Engineer: What is the target, and where does the binder sit?

Analyst: It is a PF12512 family protein from Burkholderiaceae, possibly just one domain. The binder, a nanobody, sits on a mostly helical patch bordered by loops. All structures and outcomes here are computed, with no experimental confirmation.

Engineer: Here are the sequences, numbered sequentially rather than by an antibody scheme.

Target: MPDISIEQLEAAINIWRNRKPSPEGSDQAPALCAEARALADVYGTMIFKRLVTVDTATFNEVQTAAYAAATPERYA

Starting binder: QVQLQESGGGLVQPGGSLRLSCAASGRLSLTDAASWFRQAPGKEREFVAVAIWFADKTFYADSVQGRFTVSRDDAKNTVYLQMNSLKPEDTAVYYCAILRLLRSGRFYDYWGQGTQVTVSS

A model of the two together, with the target as the first chain:
């Protein structure tokens, strides 16, 4: 699997946020769906390590599925 | 447009604990991340921890892993750094910073003034 950019990962996270948004007016910390949380783990690591790309071969099963389902590799 | 105010620093003995607070004057977004950095005299500023609010995830530098914990209080618009098992090498000025996430430009836009933590017997 080729590397993806941090921008591609951001887009995937935003797609999941739009599909499964946090409840409005919640008195609790915003809760992301499992897919967005799994990708956020990768994203946070990239921020922490100042990485601009990540090799999707390093994704676990949840991250792989979440990214694939969120990224239109072709026309939507 | 966000102003940050750190507090809670001070002098503590090795093995002691402190809790730092970072109060934000402006509204923080779900897609903001709060981070703690520190800078000891004569050294480069180093990353300590980041909390990513939209994912409820935190990351720590290896040097503080297991000893420091980041938390937040959304109602008070405040981020905390709980510092346990403090060591002399933790002595530094601690800064909180806000990073805008899930958009272009991945650098810290807002910084506090810093609070001094001194770990000494």
């Amino acid at each position: 699997m080729p590397d993806i950019s941090i921008e591609q990962l951001e887009a995937a996270i935003n797609i999941w946020r739009n599909r499964k948004p946090s409840p409005e007016g919640s008195d609790q910390a915003p809760a992301l769906c499992a897919e967005a949380r799994a990708l956020a783990d990768v994203y946070g690591t990239m921020i922490f390590k100042r990485l601009v790309t990540v090799d999707t071969a390093t994704f676990n099963e949840v991250q792989t599925a979440a990214y694939a389902a969120a990224t239109p590799e072709r026309y939507a | 447009q966000v102003q940050l105010q750190e507090s809670g620093g001070g002098l503590v003995q090795p093995g002691g604990s402190l809790r730092l607070s970072c109060a934000a004057s402006g509204r923080l977004s779900l897609t903001d991340a709060a981070s703690w950095f520190r800078q000891a005299p004569g050294k480069e500023r180093e990353f300590v921890a980041v909390a990513i609010w939209f994912a409820d995830k935190t990351f720590y530098a290896d040097s503080v892993q297991g000893r420091f914990t980041v938390s937040r209080d959304d109602a008070k618009n405040t981020v905390y750094l709980q510092m346990n098992s403090l060591k002399p090498e933790d002595t530094a000025v601690y800064y909180c910073a806000i990073l805008r996430l899930l958009r272009s430009g991945r650098f810290y836009d807002y910084w506090g003034q810093g609070t001094q933590v001194t770990v000494s017997s």

True or false: F54I changes predicted binding very little.

Analyst: False; predicted binding improves. In CDR2, Phe54 lies against the target's Leu32, Ala40 and Tyr43. Isoleucine keeps the first two, while the target's Ile47 trades the binder's Leu99 for Ile52. A smaller hydrophobic group may let the loop settle better. We keep it.

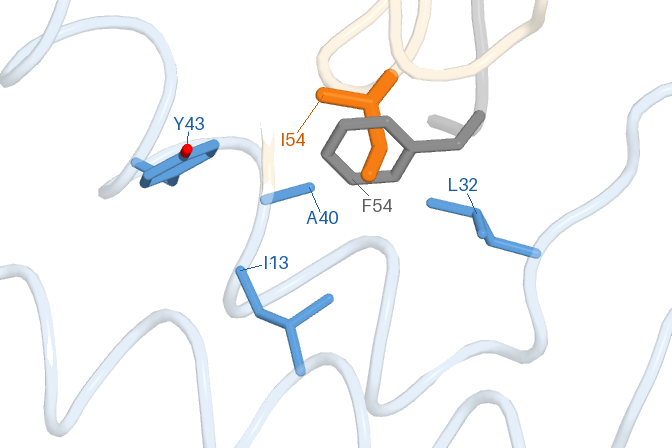
F54I beside target Ile13, Leu32, Ala40 and Tyr43, with the old side chain gray, the new orange and target residues blue. Only one of the repeated predictions is pictured each time, with dashes for its possible hydrogen bonds; the text goes by what most predictions agree on, which may be fewer bonds.

Engineer: Is binding gained or reduced with I52V?

Analyst: Reduced, in the prediction. Ile52 in CDR2 covers the target's Gly44 and Ile47, and valine yields no reliable pose. Glycine leaves a hollow on the helix that the shorter side chain may fail to fill.

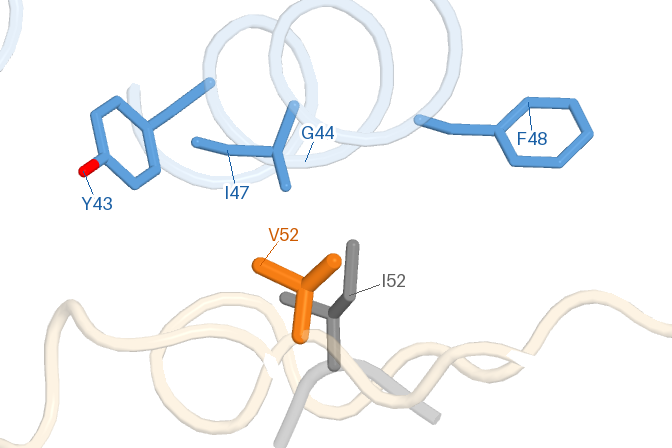
I52V with target Tyr43, Gly44, Ile47 and Phe48.

Engineer: How does F59V+R103K look?

Analyst: Poor; modelled binding deteriorates, and the placement becomes uncertain. Phe59 in CDR2 rests on the target's Gly44 and Phe48, whereas Arg103 in CDR3 only grazes Glu10. I suspect the lost ring, but the substitutions aren't separated.

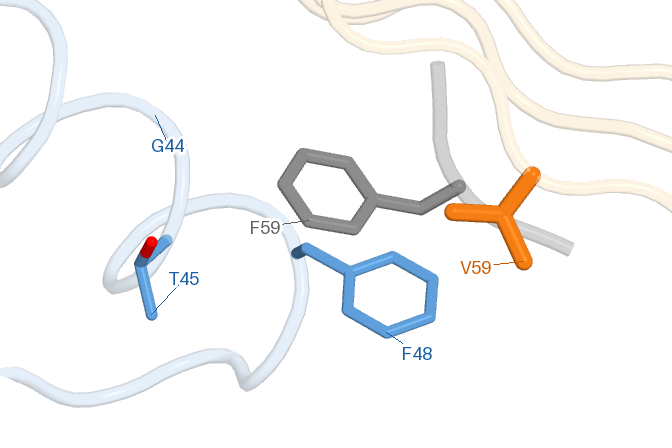
F59V with target Gly44, Thr45 and Phe48.

Engineer: Evaluate the effect of R103H on affinity.

Analyst: No discernible predicted effect. Histidine, like arginine, just brushes the target's Glu10. A new salt bridge between binder Lys57 and target Asp41 brings no net benefit, and Arg103 stays.

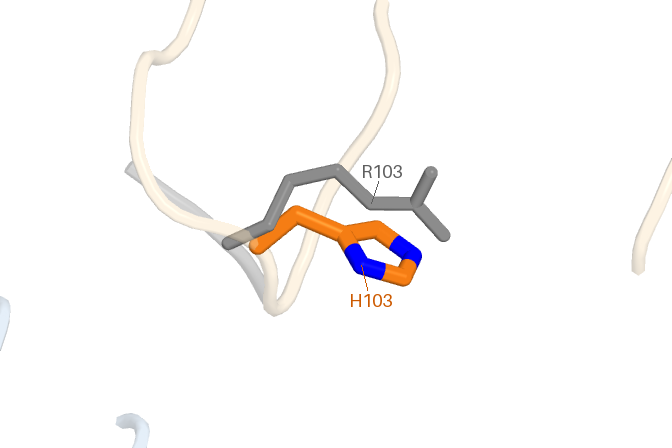
R103H, with no target residue close enough to draw.

Engineer: Say we introduce F59L alone. Gain, loss, or no real change?

Analyst: A predicted loss, with no dependable pose. Leucine is still hydrophobic, so the target's Gly44 and Phe48 seem to favor a broad, flat ring.

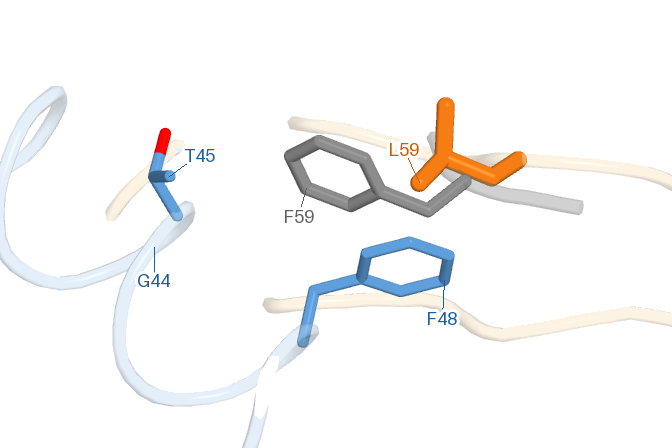
F59L with target Gly44, Thr45 and Phe48.

Engineer: Does R106D lose or gain affinity relative to the best design so far?

Analyst: It is expected to lose affinity. Arg106 in CDR3 lies along the target's Ile6 and Ile47 and forms salt bridges with Glu7 and Glu10. Aspartate gives no convincing pose, plausibly because those glutamates repel it.

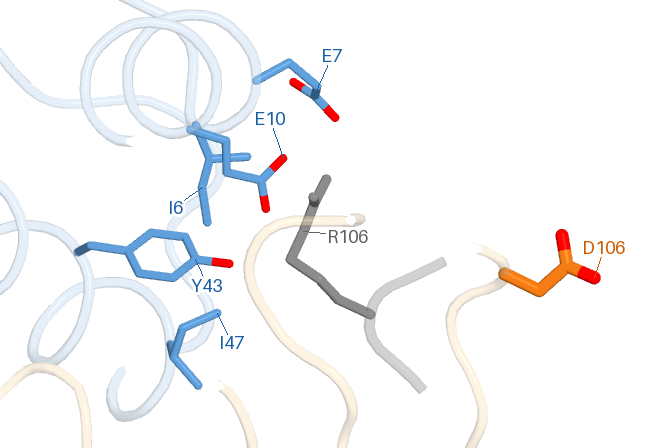
R106D laid onto the earlier pose, with target Ile6, Glu7, Glu10, Tyr43 and Ile47.

Engineer: True or false: T31F+S104G makes little difference to binding.

Analyst: False; computed binding improves. Thr31 in CDR1 hardly reaches the target's Arg17, but phenylalanine spreads across Glu10, Ile13, Asn14 and Tyr43. In CDR3, Ser104 has no lasting contact, while glycine's backbone hydrogen-bonds to target Glu7. The binder's Val50 also meets Phe48. Added burial and backbone freedom could each help, and both substitutions carry forward.

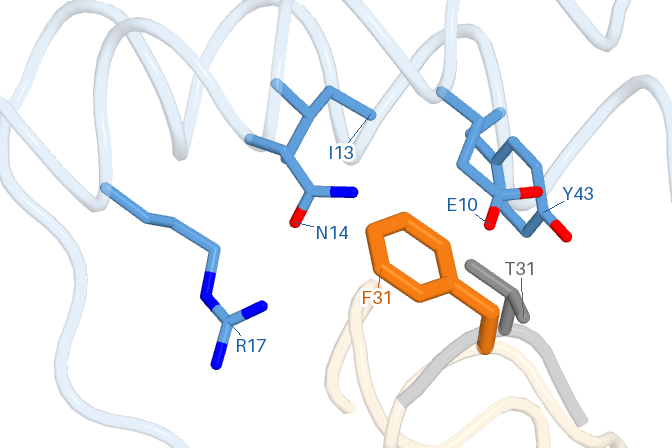
T31F, the old binder laid onto the new pose, with target Glu10, Ile13, Asn14, Arg17 and Tyr43.

Engineer: Is binding gained or reduced with A33M?

Analyst: Reduced, as modelled. In CDR1, methionine presses on the target's Ile47, which alanine only skims, and the binder's Ile54 picks up Leu32. But binder Ile52 loses Ile47, and Ala55 loses its backbone hydrogen bond to target Arg37. The extra bulk may crowd its neighbors.

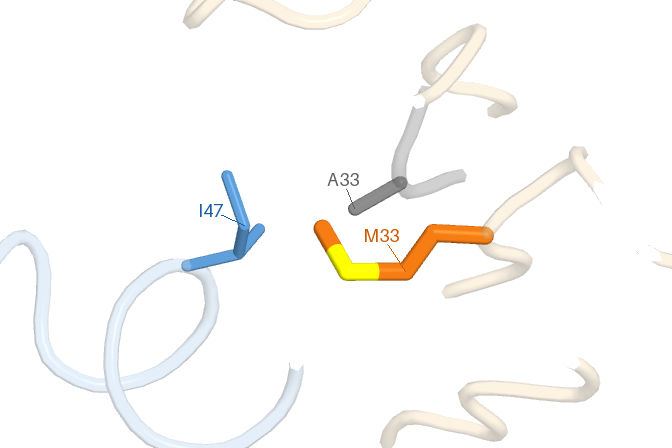
A33M with target Ile47.

Engineer: How does L30F+A55Y look?

Analyst: Poor; predicted binding weakens. Leu30 in CDR1 touches the target's Pro30, whereas phenylalanine finds no stable partner. Tyr55 in CDR2 replaces alanine's bond to Arg37 with packing on Leu32 and Ala40 and a hydrogen bond to Ala40's backbone. The new contacts apparently don't repay the lost ones.

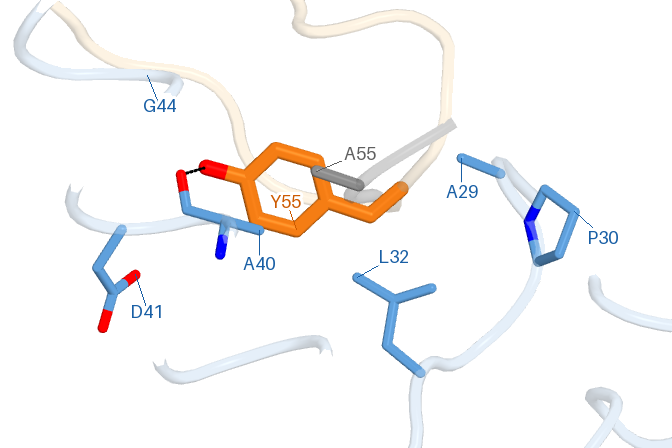
A55Y, the old binder laid onto the new pose, with target Pro30, Leu32, Ala40 and Asp41.

Engineer: Evaluate the effect of F31I+F59L.

Analyst: Predicted affinity decreases sharply, and no trustworthy pose remains. One ring leaves the patch around the target's Ile13 and Tyr43, and the other leaves Phe48. F59L already hurts alone; the larger drop suggests Phe31 matters too, though F31I isn't isolated.

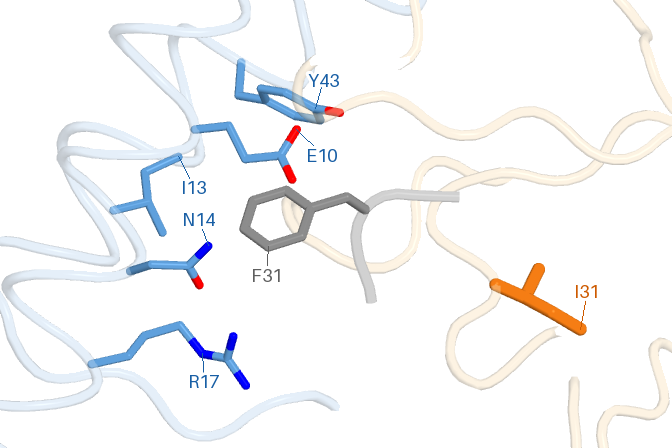
F31I laid onto the earlier pose, with target Glu10, Ile13, Asn14, Arg17 and Tyr43.

Engineer: Say we introduce L101V. Gain, loss, or no real change?

Analyst: A predicted gain, which we keep. Both side chains at this CDR3 position contact the target's Ile6, so the contacts don't explain it.

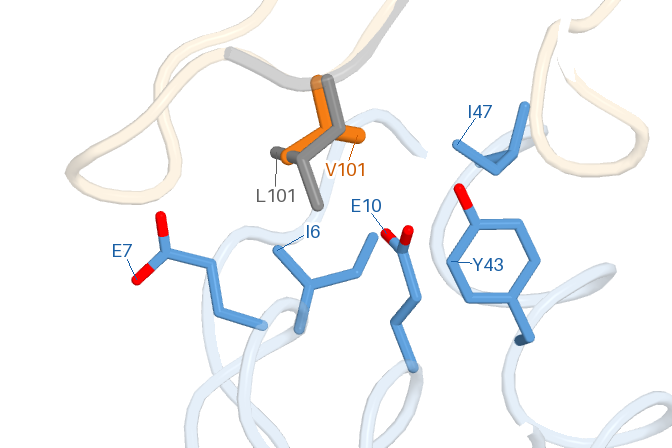
L101V with target Ile6, Glu7, Glu10, Tyr43 and Ile47.

Engineer: On this background, does I52V lose or gain affinity?

Analyst: It loses heavily in the prediction. Ile52 now spans the target's Gly44, Ile47 and Phe48, and valine again cannot be placed with confidence. That one extra carbon appears important for filling this spot.

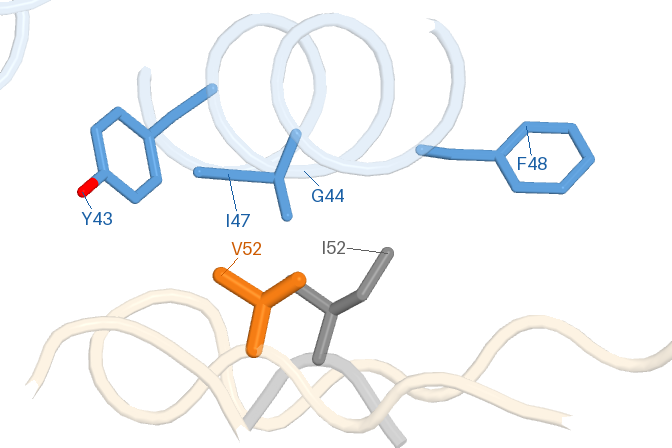
I52V with target Tyr43, Gly44, Ile47 and Phe48.

Engineer: True or false: L30I+R103N changes binding very little.

Analyst: False; modelled binding deteriorates badly, leaving the pose unresolved. Leu30 sits on the target's Pro30, and Arg103 grazes Glu7. Altered branching or lost positive charge could matter, but these sparse contacts don't account for so large a drop.

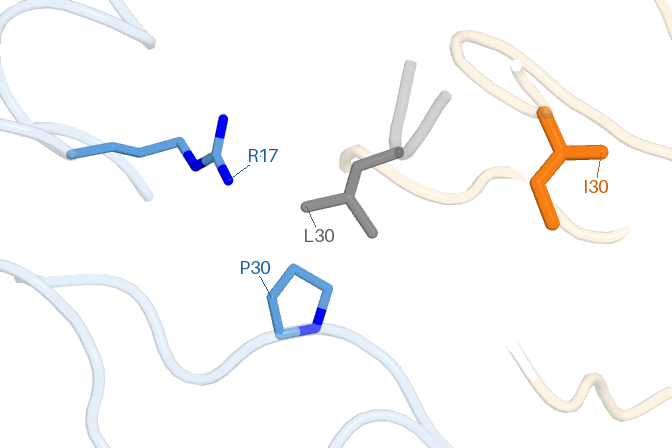
L30I laid onto the earlier pose, with target Arg17 and Pro30.

Engineer: Is binding gained or reduced with F107D?

Analyst: Greatly reduced, by prediction. Phe107 in CDR3 nestles among the target's Ile6, Ile47, Arg50, Leu51 and Val52. Aspartate holds none of them, and the binder shifts, also losing contacts with Pro30 and Arg37. This largely hydrophobic pocket probably cannot accommodate a small, charged group.

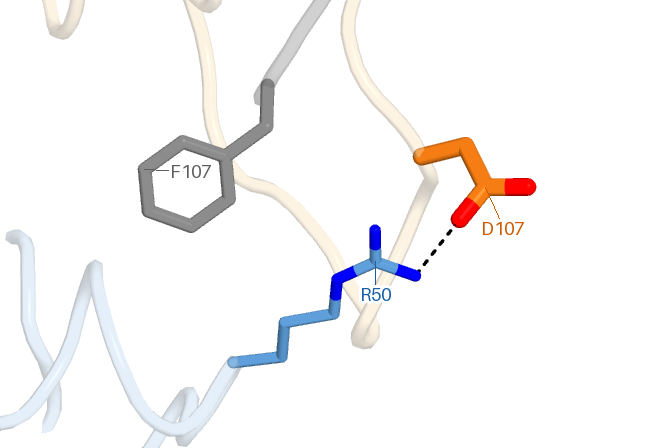
F107D, the old binder laid onto the new pose, with target Arg50.

Engineer: How does A33M look at this point?

Analyst: Promising: predicted binding improves, and we keep it. Where alanine skims the target's Ile47, methionine now engages both Ile47 and Phe48. The binder's Leu99 also reaches Ile47, though Ala55 again loses its bond to Arg37. Only L101V distinguishes this from the earlier attempt, so the smaller valine may make room.

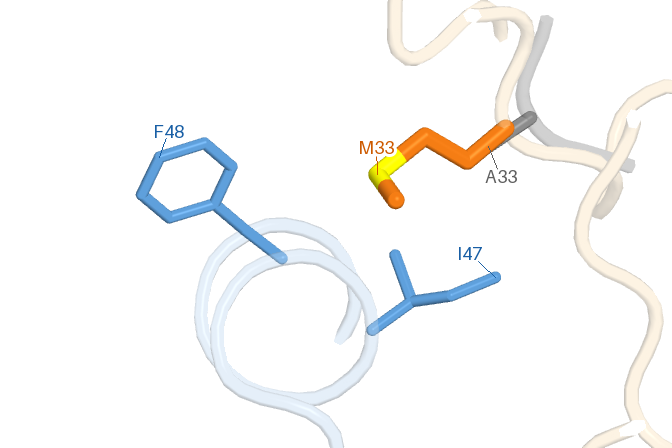
A33M with target Ile47 and Phe48.

Engineer: Evaluate the effect of W53H+R103H.

Analyst: Computed affinity increases, and both stay. Trp53 in CDR2 has no persistent contact, and His53 only brushes the target's Pro30; position 103 still grazes Glu7. Binder Leu30 gains Arg17 and Ile54 trades Leu32 for Ala40, while Ile52 loses Ile47 and Phe31 loses a backbone hydrogen bond to Tyr43. R103H was neutral earlier, hinting at W53H, but neither is isolated here and the contacts offer no clear cause.

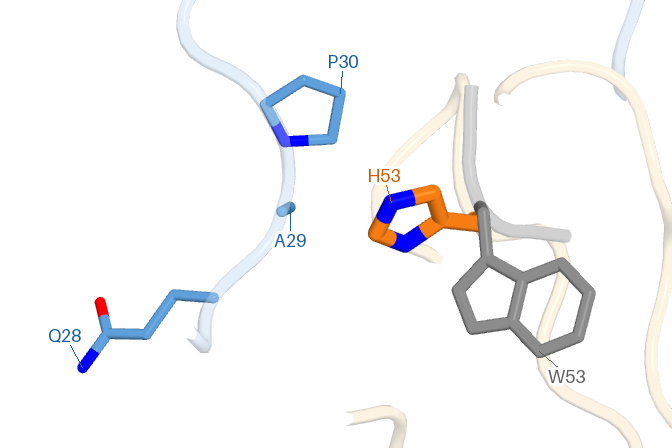
W53H with target Gln28, Ala29 and Pro30.

Engineer: Which design is best overall?

Analyst: That one, carrying T31F+A33M+W53H+F54I+L101V+R103H+S104G. It is predicted to bind far better than the start, with a confidently modelled interface.

Final binder: QVQLQESGGGLVQPGGSLRLSCAASGRLSLFDMASWFRQAPGKEREFVAVAIHIADKTFYADSVQGRFTVSRDDAKNTVYLQMNSLKPEDTAVYYCAILRVLHGGRFYDYWGQGTQVTVSS

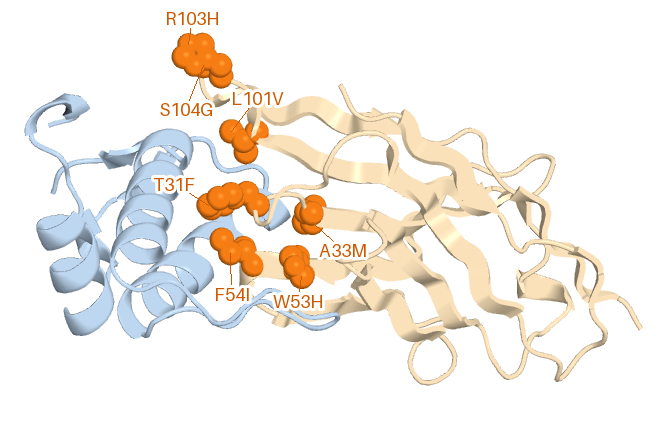
The final complex, with the target pale blue, the binder pale orange and side chains that differ from the start as orange spheres.

Engineer: So what does this target want from a binder?

Analyst: The predictions favor closely fitted hydrophobic cover around the target's Gly44, Ile47 and Phe48: isoleucine at binder position 52, phenylalanine at 59, and methionine at 33 provided 101 is valine. They also favor Phe107 in the pocket by Ile6 and Leu51, Phe31 across Ile13 and Tyr43, Leu30 on Pro30, and isoleucine over phenylalanine at 54.

Polar contacts complete the modelled interface, with the backbones of binder Gly104 and Gly105 bonding to Glu7, and binder Asp109 pairing with Arg50. Avoid aspartate at 106 or 107, shortening Ile52 and replacing the ring at 59. Added bulk seems to pay only where the neighbors leave room for it.